A phenylalanine on a helix, set among valines and leucines, is the landmark of this site on a DUF167 domain-containing protein from Chloroflexota. Beside it lie strands and a loop bearing lysines. The binder is a 126-residue nanobody, numbered sequentially, as is the target.

Target sequence: MSEPRLHNGKKGAALTVRVVPGSEKDGIVAVLKDGTLKVGVQAQGEAVNNALLAFLAELFEVPVTKFEIVAGASGVDKLISVLDVDVQTVQEKVFARLQ

Starting nanobody: QVQLVESGGGLVQAGGSLRLSCAASGRTSSIKAYGWFRQAQGKEREFVATIIVPGNATYYTNSVKGRFTISRDDATNTVYLQMNSLKPEDTAIYYCAAQKGGFVISYDDPEEFDYWGQGTQVTVSS

Modelled complex:
């Protein structure tokens, strides 16, 4: 089962996120025990979703147009779809921010 | 670990329906996604459908959208694939798969799924 991978850079993924509006900085707060990614954004109110996606797009270096909130648009617990991501690179970028 | 057992495959005429079941047992509390993949003779295993455990969001490959529905019964740890309007090109071995995942869950890459069933054959005759 050790065949070399041909290409893994452009896959679909889902992110489980809890957003904290009104934070002092946009940033990764923690990975929660259930695996949820806790993200702070300075924005409040109706600007929160756009600020969250912009932050994730910049962090993962993926255009914001590749993201869609598919559940939890009006709440803090969100499921976000993203296209064309390398899952391992996303994990590395998140964990680098927690140190 | 996690064990996955598929059932419900068989022979069906084009235009017909089948419902596949996948019974999950073991340490299932860490599973973040369940998926169905299929492998036709001489082809690579391909993504069919995935359900994300938190929130039950669903994803489908384009060729099955509107015909197939993935669902999950949390009480019984069973995942289903309802397959309607079946076509001969749906003929394949169908595999149930599970992904532990963290905050990022790949829903369509078989390399990212940790646990696999043995498969159930679906044959659609013309």
């Amino acid at each position: 089962m050790s065949e070399p991978r041909l290409h893994n850079g452009k896959k679909g993924a889902a992110l489980t996120v809890r957003v904290v509006p009104g934070s002092e900085k946009d940033g990764i707060v923690a990975v929660l025990k259930d695996g949820t990614l806790k993200v702070g954004v300075q924005a409040q109110g109706e600007a929160v979703n756009n600020a969250l996606l912009a932050f994730l797009a910049e962090l993962f270096e993926v255009p914001v147009t590749k993201f869609e909130i598919v559940a939890g648009a009006s709440g803090v617990d969100k499921l976000i779809s993203v296209l064309d991501v390398d899952v391992q690179t996303v994990q590395e970028k998140v964990f680098a921010r927690l140190q | 670990q996690v064990q996955l057992v598929e059932s419900g495959g068989g022979l069906v005429q084009a235009g017909g329906s089948l419902r596949l079941s996948c019974a999950a047992s073991g340490r299932t509390s860490s599973i973040k996604a369940y998926g169905w993949f299929r492998q036709a003779q001489g082809k690579e295993r391909e993504f069919v459908a995935t359900i994300i455990v938190p929130g039950n969001a669903t994803y489908y490959t384009n060729s099955v959208k509107g015909r197939f529905t993935i669902s999950r019964d949390d009480a019984t740890n069973t995942v289903y694939l309802q397959m309607n309007s079946l076509k001969p090109e749906d003929t394949a071995i169908y595999y149930c798969a599970a992904q532990k995942g963290g905050f990022v869950i790949s829903y369509d890459d078989p390399e990212e799924f940790d646990y696999w069933g043995q498969g159930t054959q679906v044959t659609v005759s013309s």

Every structure here is a prediction, and every outcome is computed rather than measured. Each candidate makes substitutions in the reference, the best nanobody so far, and is compared with it.

## Candidate 1: positions 103, 105 and 106

In the binder's CDR3 loop, Phe103 rests against target Val31, Leu37, Gln91, Val94 and Phe95. Ile105 pairs its backbone with target Ala14, and Ser106 only grazes the surface. What do Phe103Thr, Ile105Leu and Ser106Thr do?

Result: The set is computed to be strongly unfavorable, and no reliable pose emerges. Threonine probably cannot fill the ring's space, though the three effects cannot be separated.

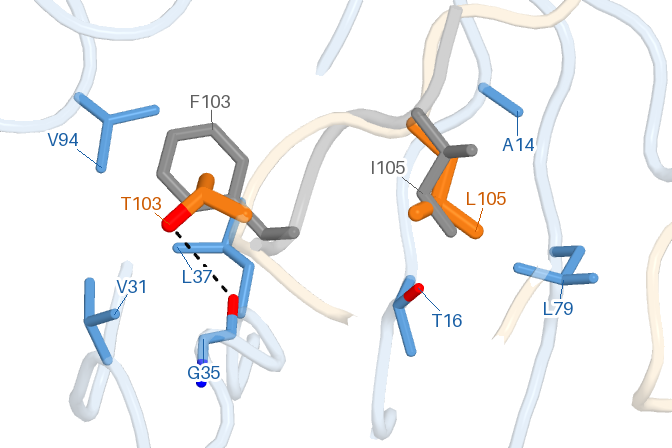
Phe103Thr and Ile105Leu near target Ala14, Val31 and Leu37, with old side chains gray, new ones orange and target residues blue. Throughout, dashed lines are the polar contacts of just the one model drawn; the description keeps to bonds found in a majority of the models.

## Candidate 2: position 59

Tyr59, in CDR2, hydrogen-bonds to target Ser81. How does Tyr59Leu fare?

Result: It is computed to be unfavorable. Leucine gives up that bond and meets target Val70 and Leu79, while other contacts form nearby. The position may prefer a polar tip, but the contacts leave the decline unexplained.

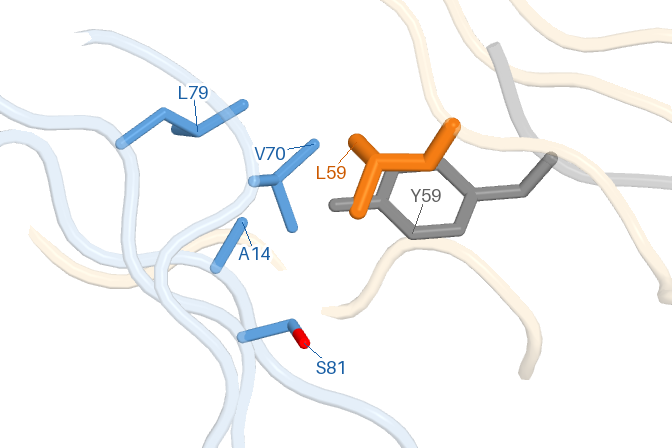
Tyr59Leu with target Val70, Leu79 and Ser81.

## Candidate 3: position 103

Besides its ring contacts, Phe103 makes backbone hydrogen bonds to target Thr16 and Gly35. What follows from Phe103Lys?

Result: This single substitution is computed to be strongly unfavorable, leaving the binder's placement uncertain. Putting a charge among hydrophobic side chains is the likely cost.

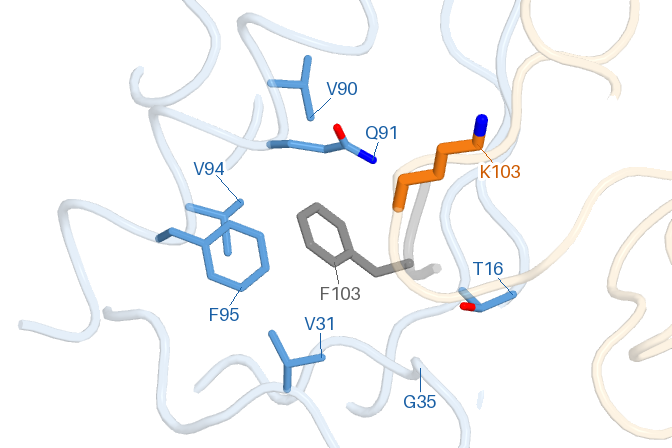
Phe103Lys laid onto the reference pose, near target Val31, Val94 and Phe95.

## Candidate 4: positions 103, 107 and 112

Further along CDR3 from Phe103 and its hydrophobic pocket, Tyr107 lies on target Gly12 and Ala13, and Glu112 brushes target Val87. What about Phe103His, Tyr107Ser and Glu112Asn?

Result: Together they are computed to be strongly unfavorable, with no trustworthy pose. Histidine keeps a ring but is more polar, and serine offers little packing surface; either could contribute.

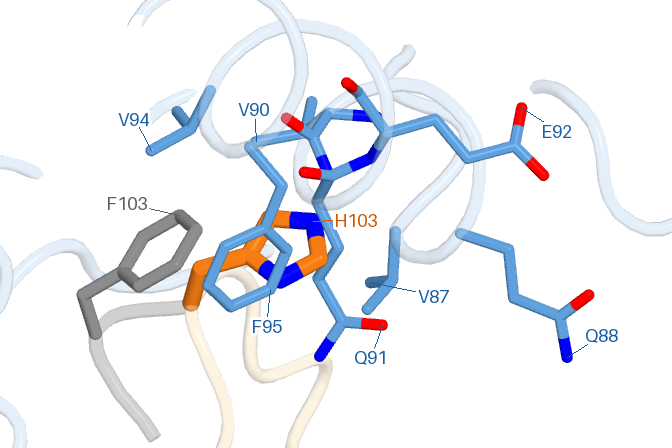
Phe103His laid onto the reference pose, near target Gln91, Val94 and Phe95.

## Candidate 5: position 59

The reference still has Tyr59 bonded to target Ser81. How does Tyr59Lys compare?

Result: Lysine is computed to be favorable, and this candidate becomes the reference. Lys59 only skims target Lys10, Gly12 and Leu83, while binder Tyr107 takes over the Ser81 bond and reaches target Ala14. Leucine also removes the ring, so lysine's polar end may make the difference.

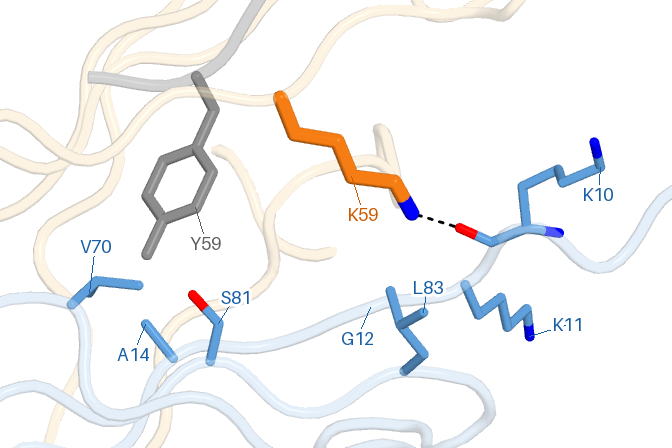
Tyr59Lys with target Lys10, Gly12, Ser81 and Leu83.

## Candidate 6: positions 57, 107 and 108

Ala57, in CDR2, touches target Val70. Tyr107 covers target Gly12 through Ala14 and bonds to Ser81; Asp108 meets target Lys11 and the Gly12 backbone. What comes of Ala57Val, Tyr107Ile and Asp108Asn?

Result: The trio is computed to be favorable and is carried forward. Val57 adds target Leu79, and Asn108 adds a hydrogen bond to the target's Lys10 backbone. Ile107 keeps its backbone bond to Gly12 but drops Ala14 and Ser81. The gains plausibly outweigh the losses, though no single substitution can claim the credit.

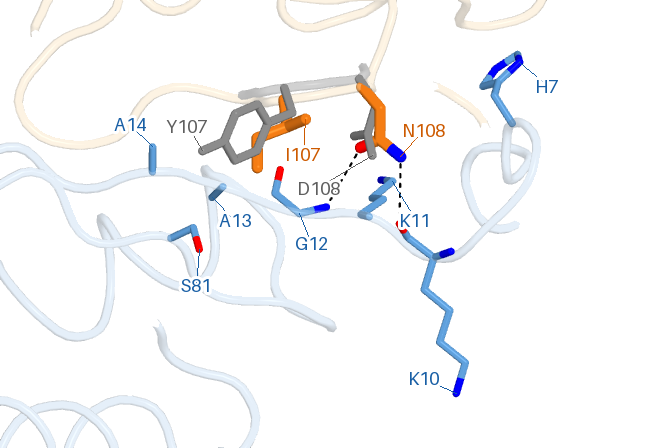
Tyr107Ile and Asp108Asn with target Lys10, Gly12 and Ser81.

## Candidate 7: positions 105, 108 and 109

Ile105 pairs with target Ala14, Asn108 bonds to the target loop's backbone, and Asp109 forms a salt bridge with target Lys11. What is the effect of Ile105Met, Asn108Arg and Asp109Gly?

Result: They are computed to be strongly unfavorable, and the pose becomes unreliable. Removing an acid and adding a base beside the target's lysines may be to blame.

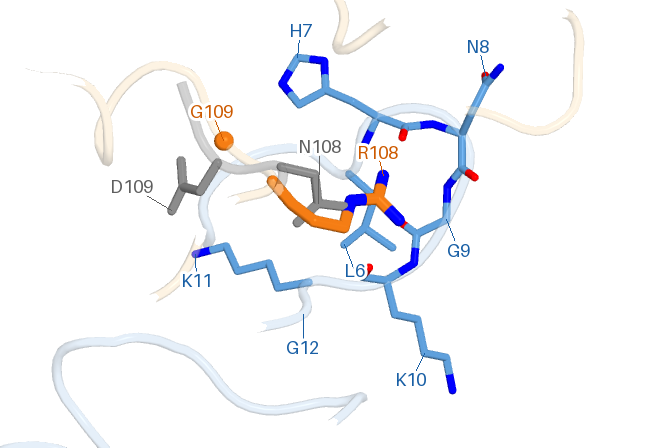
Asn108Arg and Asp109Gly laid onto the reference pose, near target Lys10 and Lys11.

## Candidate 8: position 112

Glu112 now rests on target Val87. Does Glu112Tyr matter?

Result: It is computed to be about neutral, so the reference stands. Tyrosine makes the same contact, suggesting that the charge here matters little.

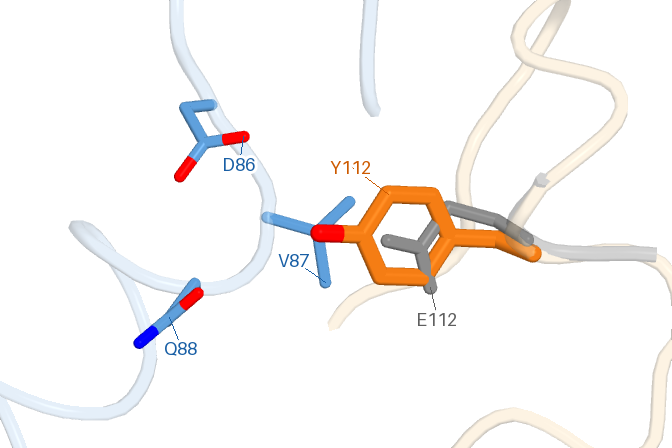
Glu112Tyr with target Asp86, Val87 and Gln88.

## Candidate 9: positions 57, 109 and 112

Val57 spans target Val70 and Leu79, Asp109 pairs with target Lys11, and Glu112 touches target Val87. How do Val57Leu, Asp109Leu and Glu112Met perform?

Result: The combination is computed to be strongly unfavorable. Leu57 keeps only Leu79, and the other two make no lasting contact. The missing salt bridge is one plausible cause.

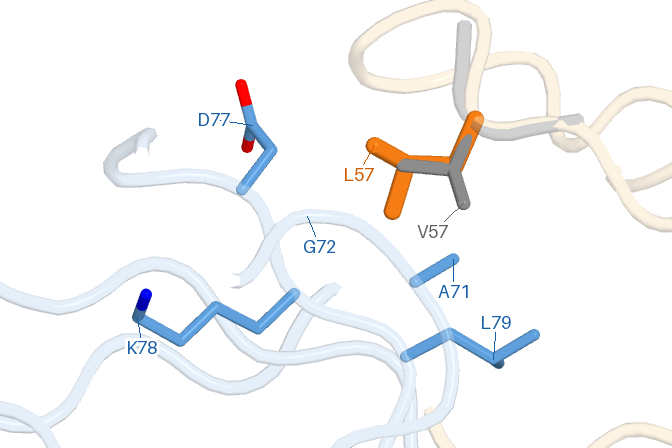
Val57Leu near target Ala71 and Leu79, with the old binder laid onto the new pose.

## Candidate 10: positions 103, 105 and 108

Phe103 fills its pocket, Ile105 pairs with target Ala14, and Asn108 bonds to target Lys10 and Gly12. What happens with Phe103Tyr, Ile105Val and Asn108Lys?

Result: This candidate is computed to be strongly unfavorable. Tyr103 and Val105 keep their backbone bonds, but the ring loses target Phe95. Lys108 trades its bonds for contact with target Asn8, and binder Asp109 loses its salt bridge. Both the added hydroxyl and the added charge are suspects.

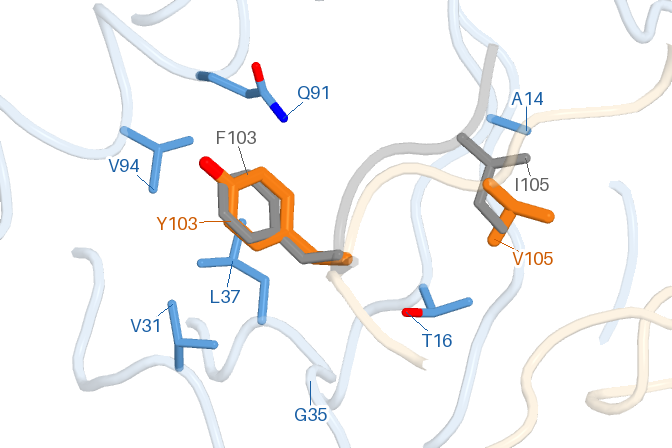
Phe103Tyr and Ile105Val with target Ala14, Leu37 and Val94.

## Candidate 11: positions 55 and 102

Gly55, in CDR2, has no stable target contact, and Gly102, in CDR3, grazes target Thr16 and Gly35. What do Gly55Ala and Gly102Ser bring?

Result: The pair is computed to be favorable and enters the reference. Ala55 just reaches target Ala71, and Ser102 skims target Gly35 and Gln91. Elsewhere, binder Lys59 gains a salt bridge with target Glu68, and Phe103 adds target Leu15 and Thr36. Replacing flexible glycines may steady the loops.

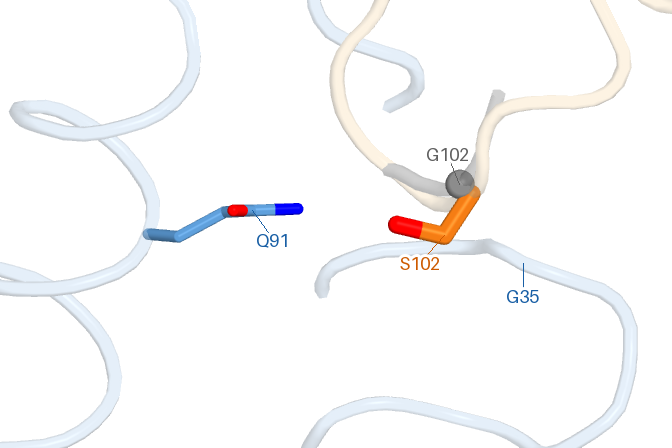
Gly102Ser with target Gly35 and Gln91.

## Candidate 12: positions 103, 106 and 107

Phe103 sits in its pocket, Ser106 lightly touches target Gly12, Ala13 and Val87, and Ile107 lies on Gly12 and Ala13. Where do Phe103Val, Ser106Asp and Ile107Leu lead?

Result: The outcome is computed to be strongly unfavorable, without a dependable pose. Valine is hydrophobic but perhaps too small, and aspartate brings charge to a largely nonpolar spot.

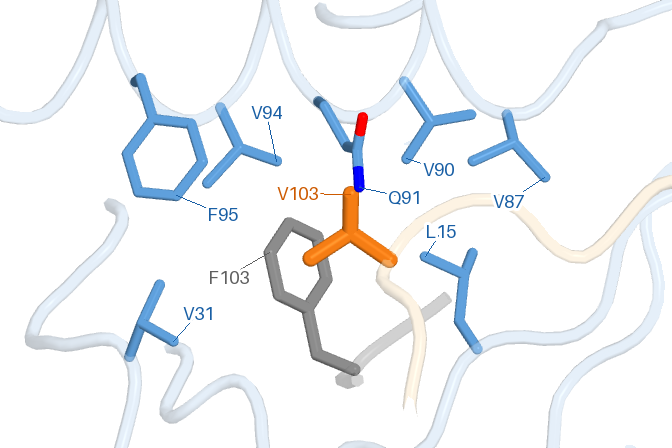
Phe103Val laid onto the reference pose, near target Leu15, Val94 and Phe95.

## Candidate 13: positions 106, 107 and 108

Ser106 and Ile107 run alongside target Gly12 and Ala13, and Asn108 now bonds to the backbone of target His7, Lys10 and Gly12. What do Ser106Gly, Ile107Thr and Asn108Ser change?

Result: These are computed to be strongly unfavorable. The binder shifts, Gly106 and Ser108 lose steady contact, and Thr107 merely brushes target Ala14. Both salt bridges disappear, suggesting that this stretch helps position the whole nanobody.

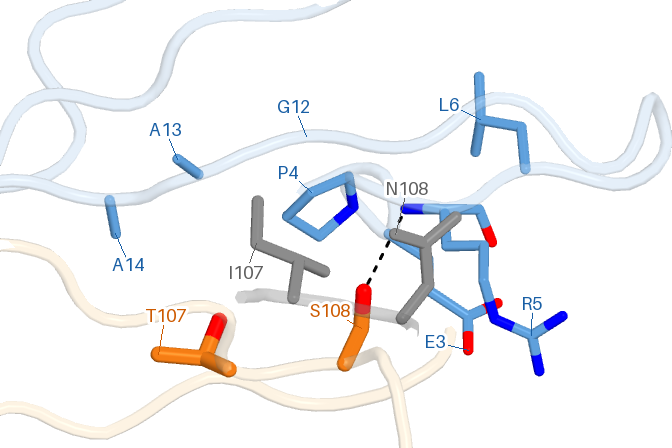
Ile107Thr and Asn108Ser with target Leu6, Gly12 and Ala14.

## Candidate 14: positions 108 and 110

Asn108 bonds to three target backbone groups, while Pro110 has no regular target contact. How do Asn108Asp and Pro110Leu fare?

Result: The pair is computed to be strongly unfavorable. Asp108 keeps only the bond to target Gly12, and binder Phe103 and Ile105 lose some packing. Aspartate lacks asparagine's hydrogen-bond donor, though losing proline could also loosen the loop.

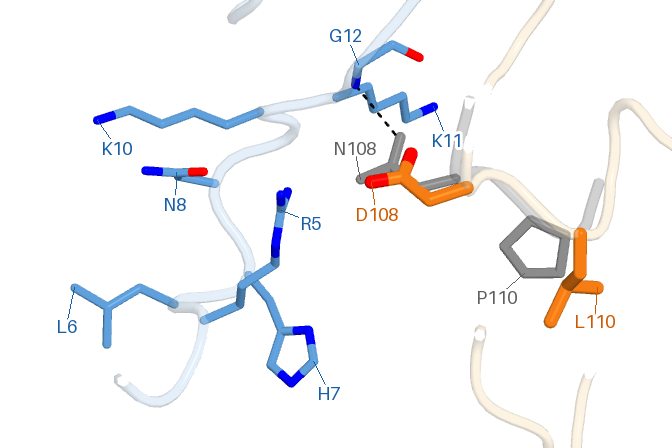
Asn108Asp and Pro110Leu with target His7, Lys10 and Gly12.

## Candidate 15: positions 57, 106 and 109

Val57 covers target Val70 and Leu79, Ser106 grazes target Ala13, and Asp109 pairs with target Lys11. What of Val57Ser, Ser106Thr and Asp109Tyr?

Result: They are computed to be strongly unfavorable, and no convincing placement is found. Giving up both hydrophobic packing and a charge pair is a likely reason.

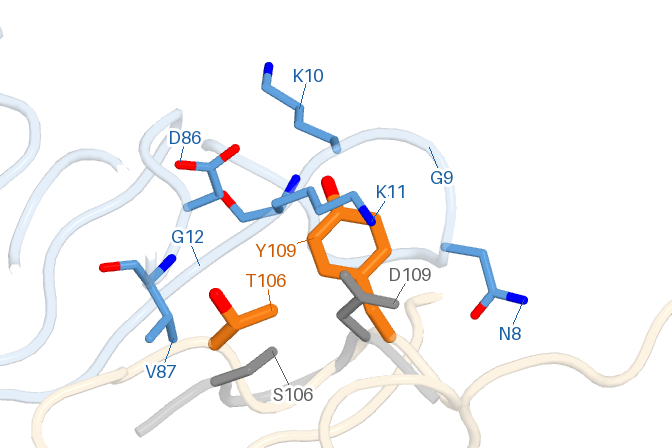
Asp109Tyr and Ser106Thr laid onto the reference pose, near target Lys11, Gly12 and Val87.

## Candidate 16: position 108

Asn108 holds the backbone of the target loop and leans on its Lys11. What does Asn108Glu do?

Result: Alone, it is computed to be strongly unfavorable. Glu108 rests on target Lys10 without those backbone bonds, and binder Lys59 loses its salt bridge. Despite the nearby lysines, this position appears to need a short amide more than a negative charge.

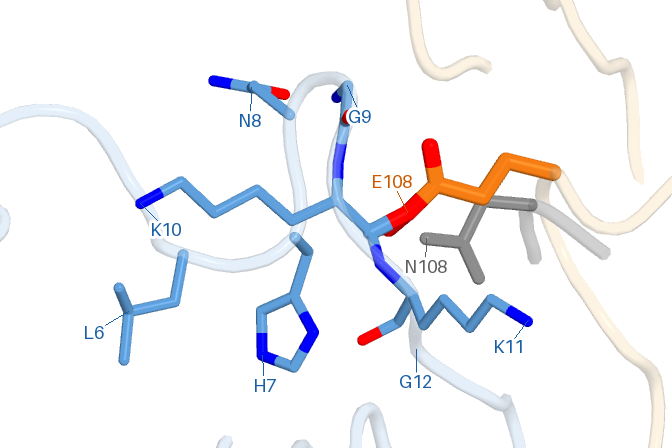
Asn108Glu with target His7, Lys10, Lys11 and Gly12.

## Candidate 17: positions 106 and 107

Ser106 barely meets the target, while Ile107 pairs its backbone with target Gly12. How do Ser106Val and Ile107Met compare?

Result: This pair is computed to be strongly unfavorable. The pose moves, Val106 grazes target Val87, and Met107 leaves Gly12 for target Leu6. Binder Lys32 gains a salt bridge with target Asp34, but Lys59 loses its own. The new side chains may disturb the backbone pairing.

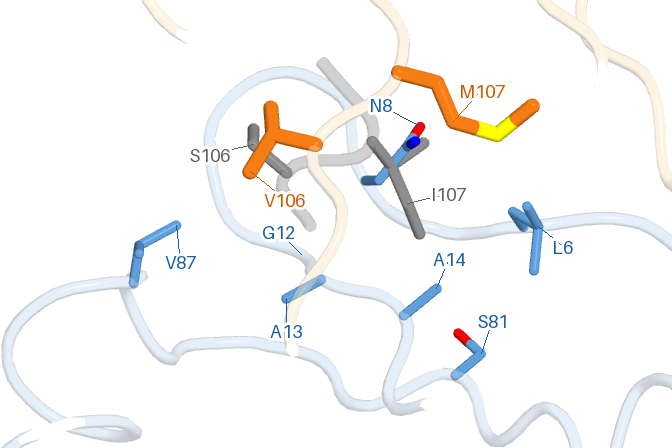
Ile107Met and Ser106Val with target Leu6, Gly12 and Val87.

## Candidate 18: positions 104 and 105

Val104 nestles among target Leu15, Val87, Val90 and Gln91, and Ile105 lies on target Ala14. What follows from Val104Leu and Ile105Trp?

Result: The substitutions are computed to be strongly unfavorable, with no reliable pose. Both add bulk, which may keep the two backbones apart.

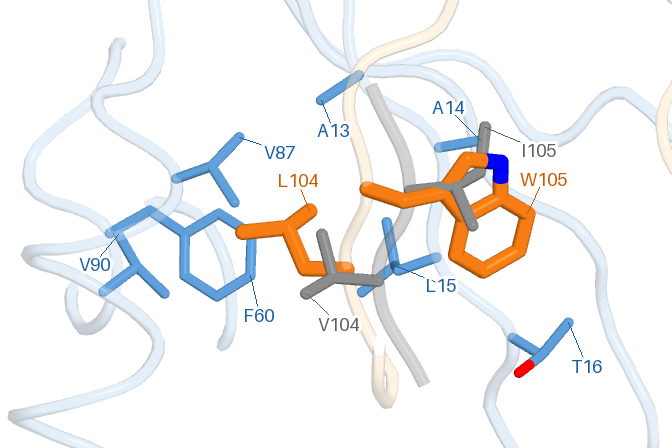
Val104Leu and Ile105Trp with target Ala14, Leu15, Val87 and Val90.

## What the target wants

The best design is candidate 11, which carries Gly55Ala, Ala57Val, Tyr59Lys, Gly102Ser, Tyr107Ile and Asp108Asn. It is computed to be far more favorable than the start, with a confidently predicted interface.

Final nanobody: QVQLVESGGGLVQAGGSLRLSCAASGRTSSIKAYGWFRQAQGKEREFVATIIVPANVTKYTNSVKGRFTISRDDATNTVYLQMNSLKPEDTAIYYCAAQKGSFVISINDPEEFDYWGQGTQVTVSS

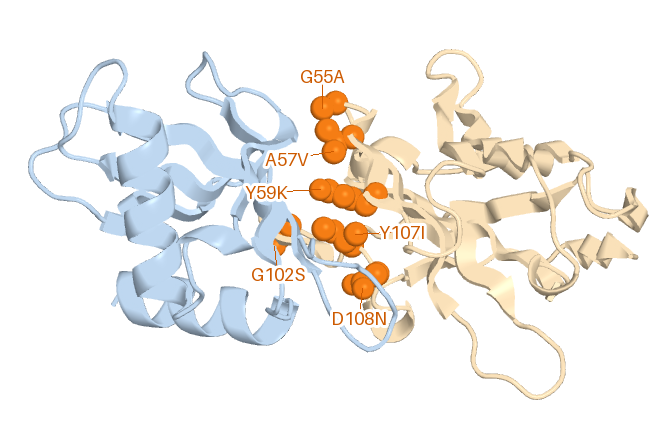
The final complex, with the target pale blue, the binder pale orange and side chains that differ from the start as orange spheres.

The predictions favor a CDR3 that pairs its backbone with target Thr16, Ala14 and Gly12 through binder positions 103, 105 and 107. They favor phenylalanine at 103 for the pocket by target Phe95, and asparagine at 108 for the target loop's backbone. Single substitutions support both choices.

Evidence from grouped substitutions is less direct. It favors valine at 104, isoleucine at 105 and 107, serine at 106, and aspartate at 109 facing target Lys11. Alanine at 55 and serine at 102 are favored as a pair. In CDR2, valine at 57 suits target Val70 and Leu79, and lysine at 59 can reach target Glu68. Position 112 accepts glutamate or tyrosine.

The predictions argue against charge at 103, leucine at 59 and glutamate at 108. More tentatively, they warn against smaller or more polar residues at 103, bases at 108, extra bulk at 104 and 105, and removing the acid at 109.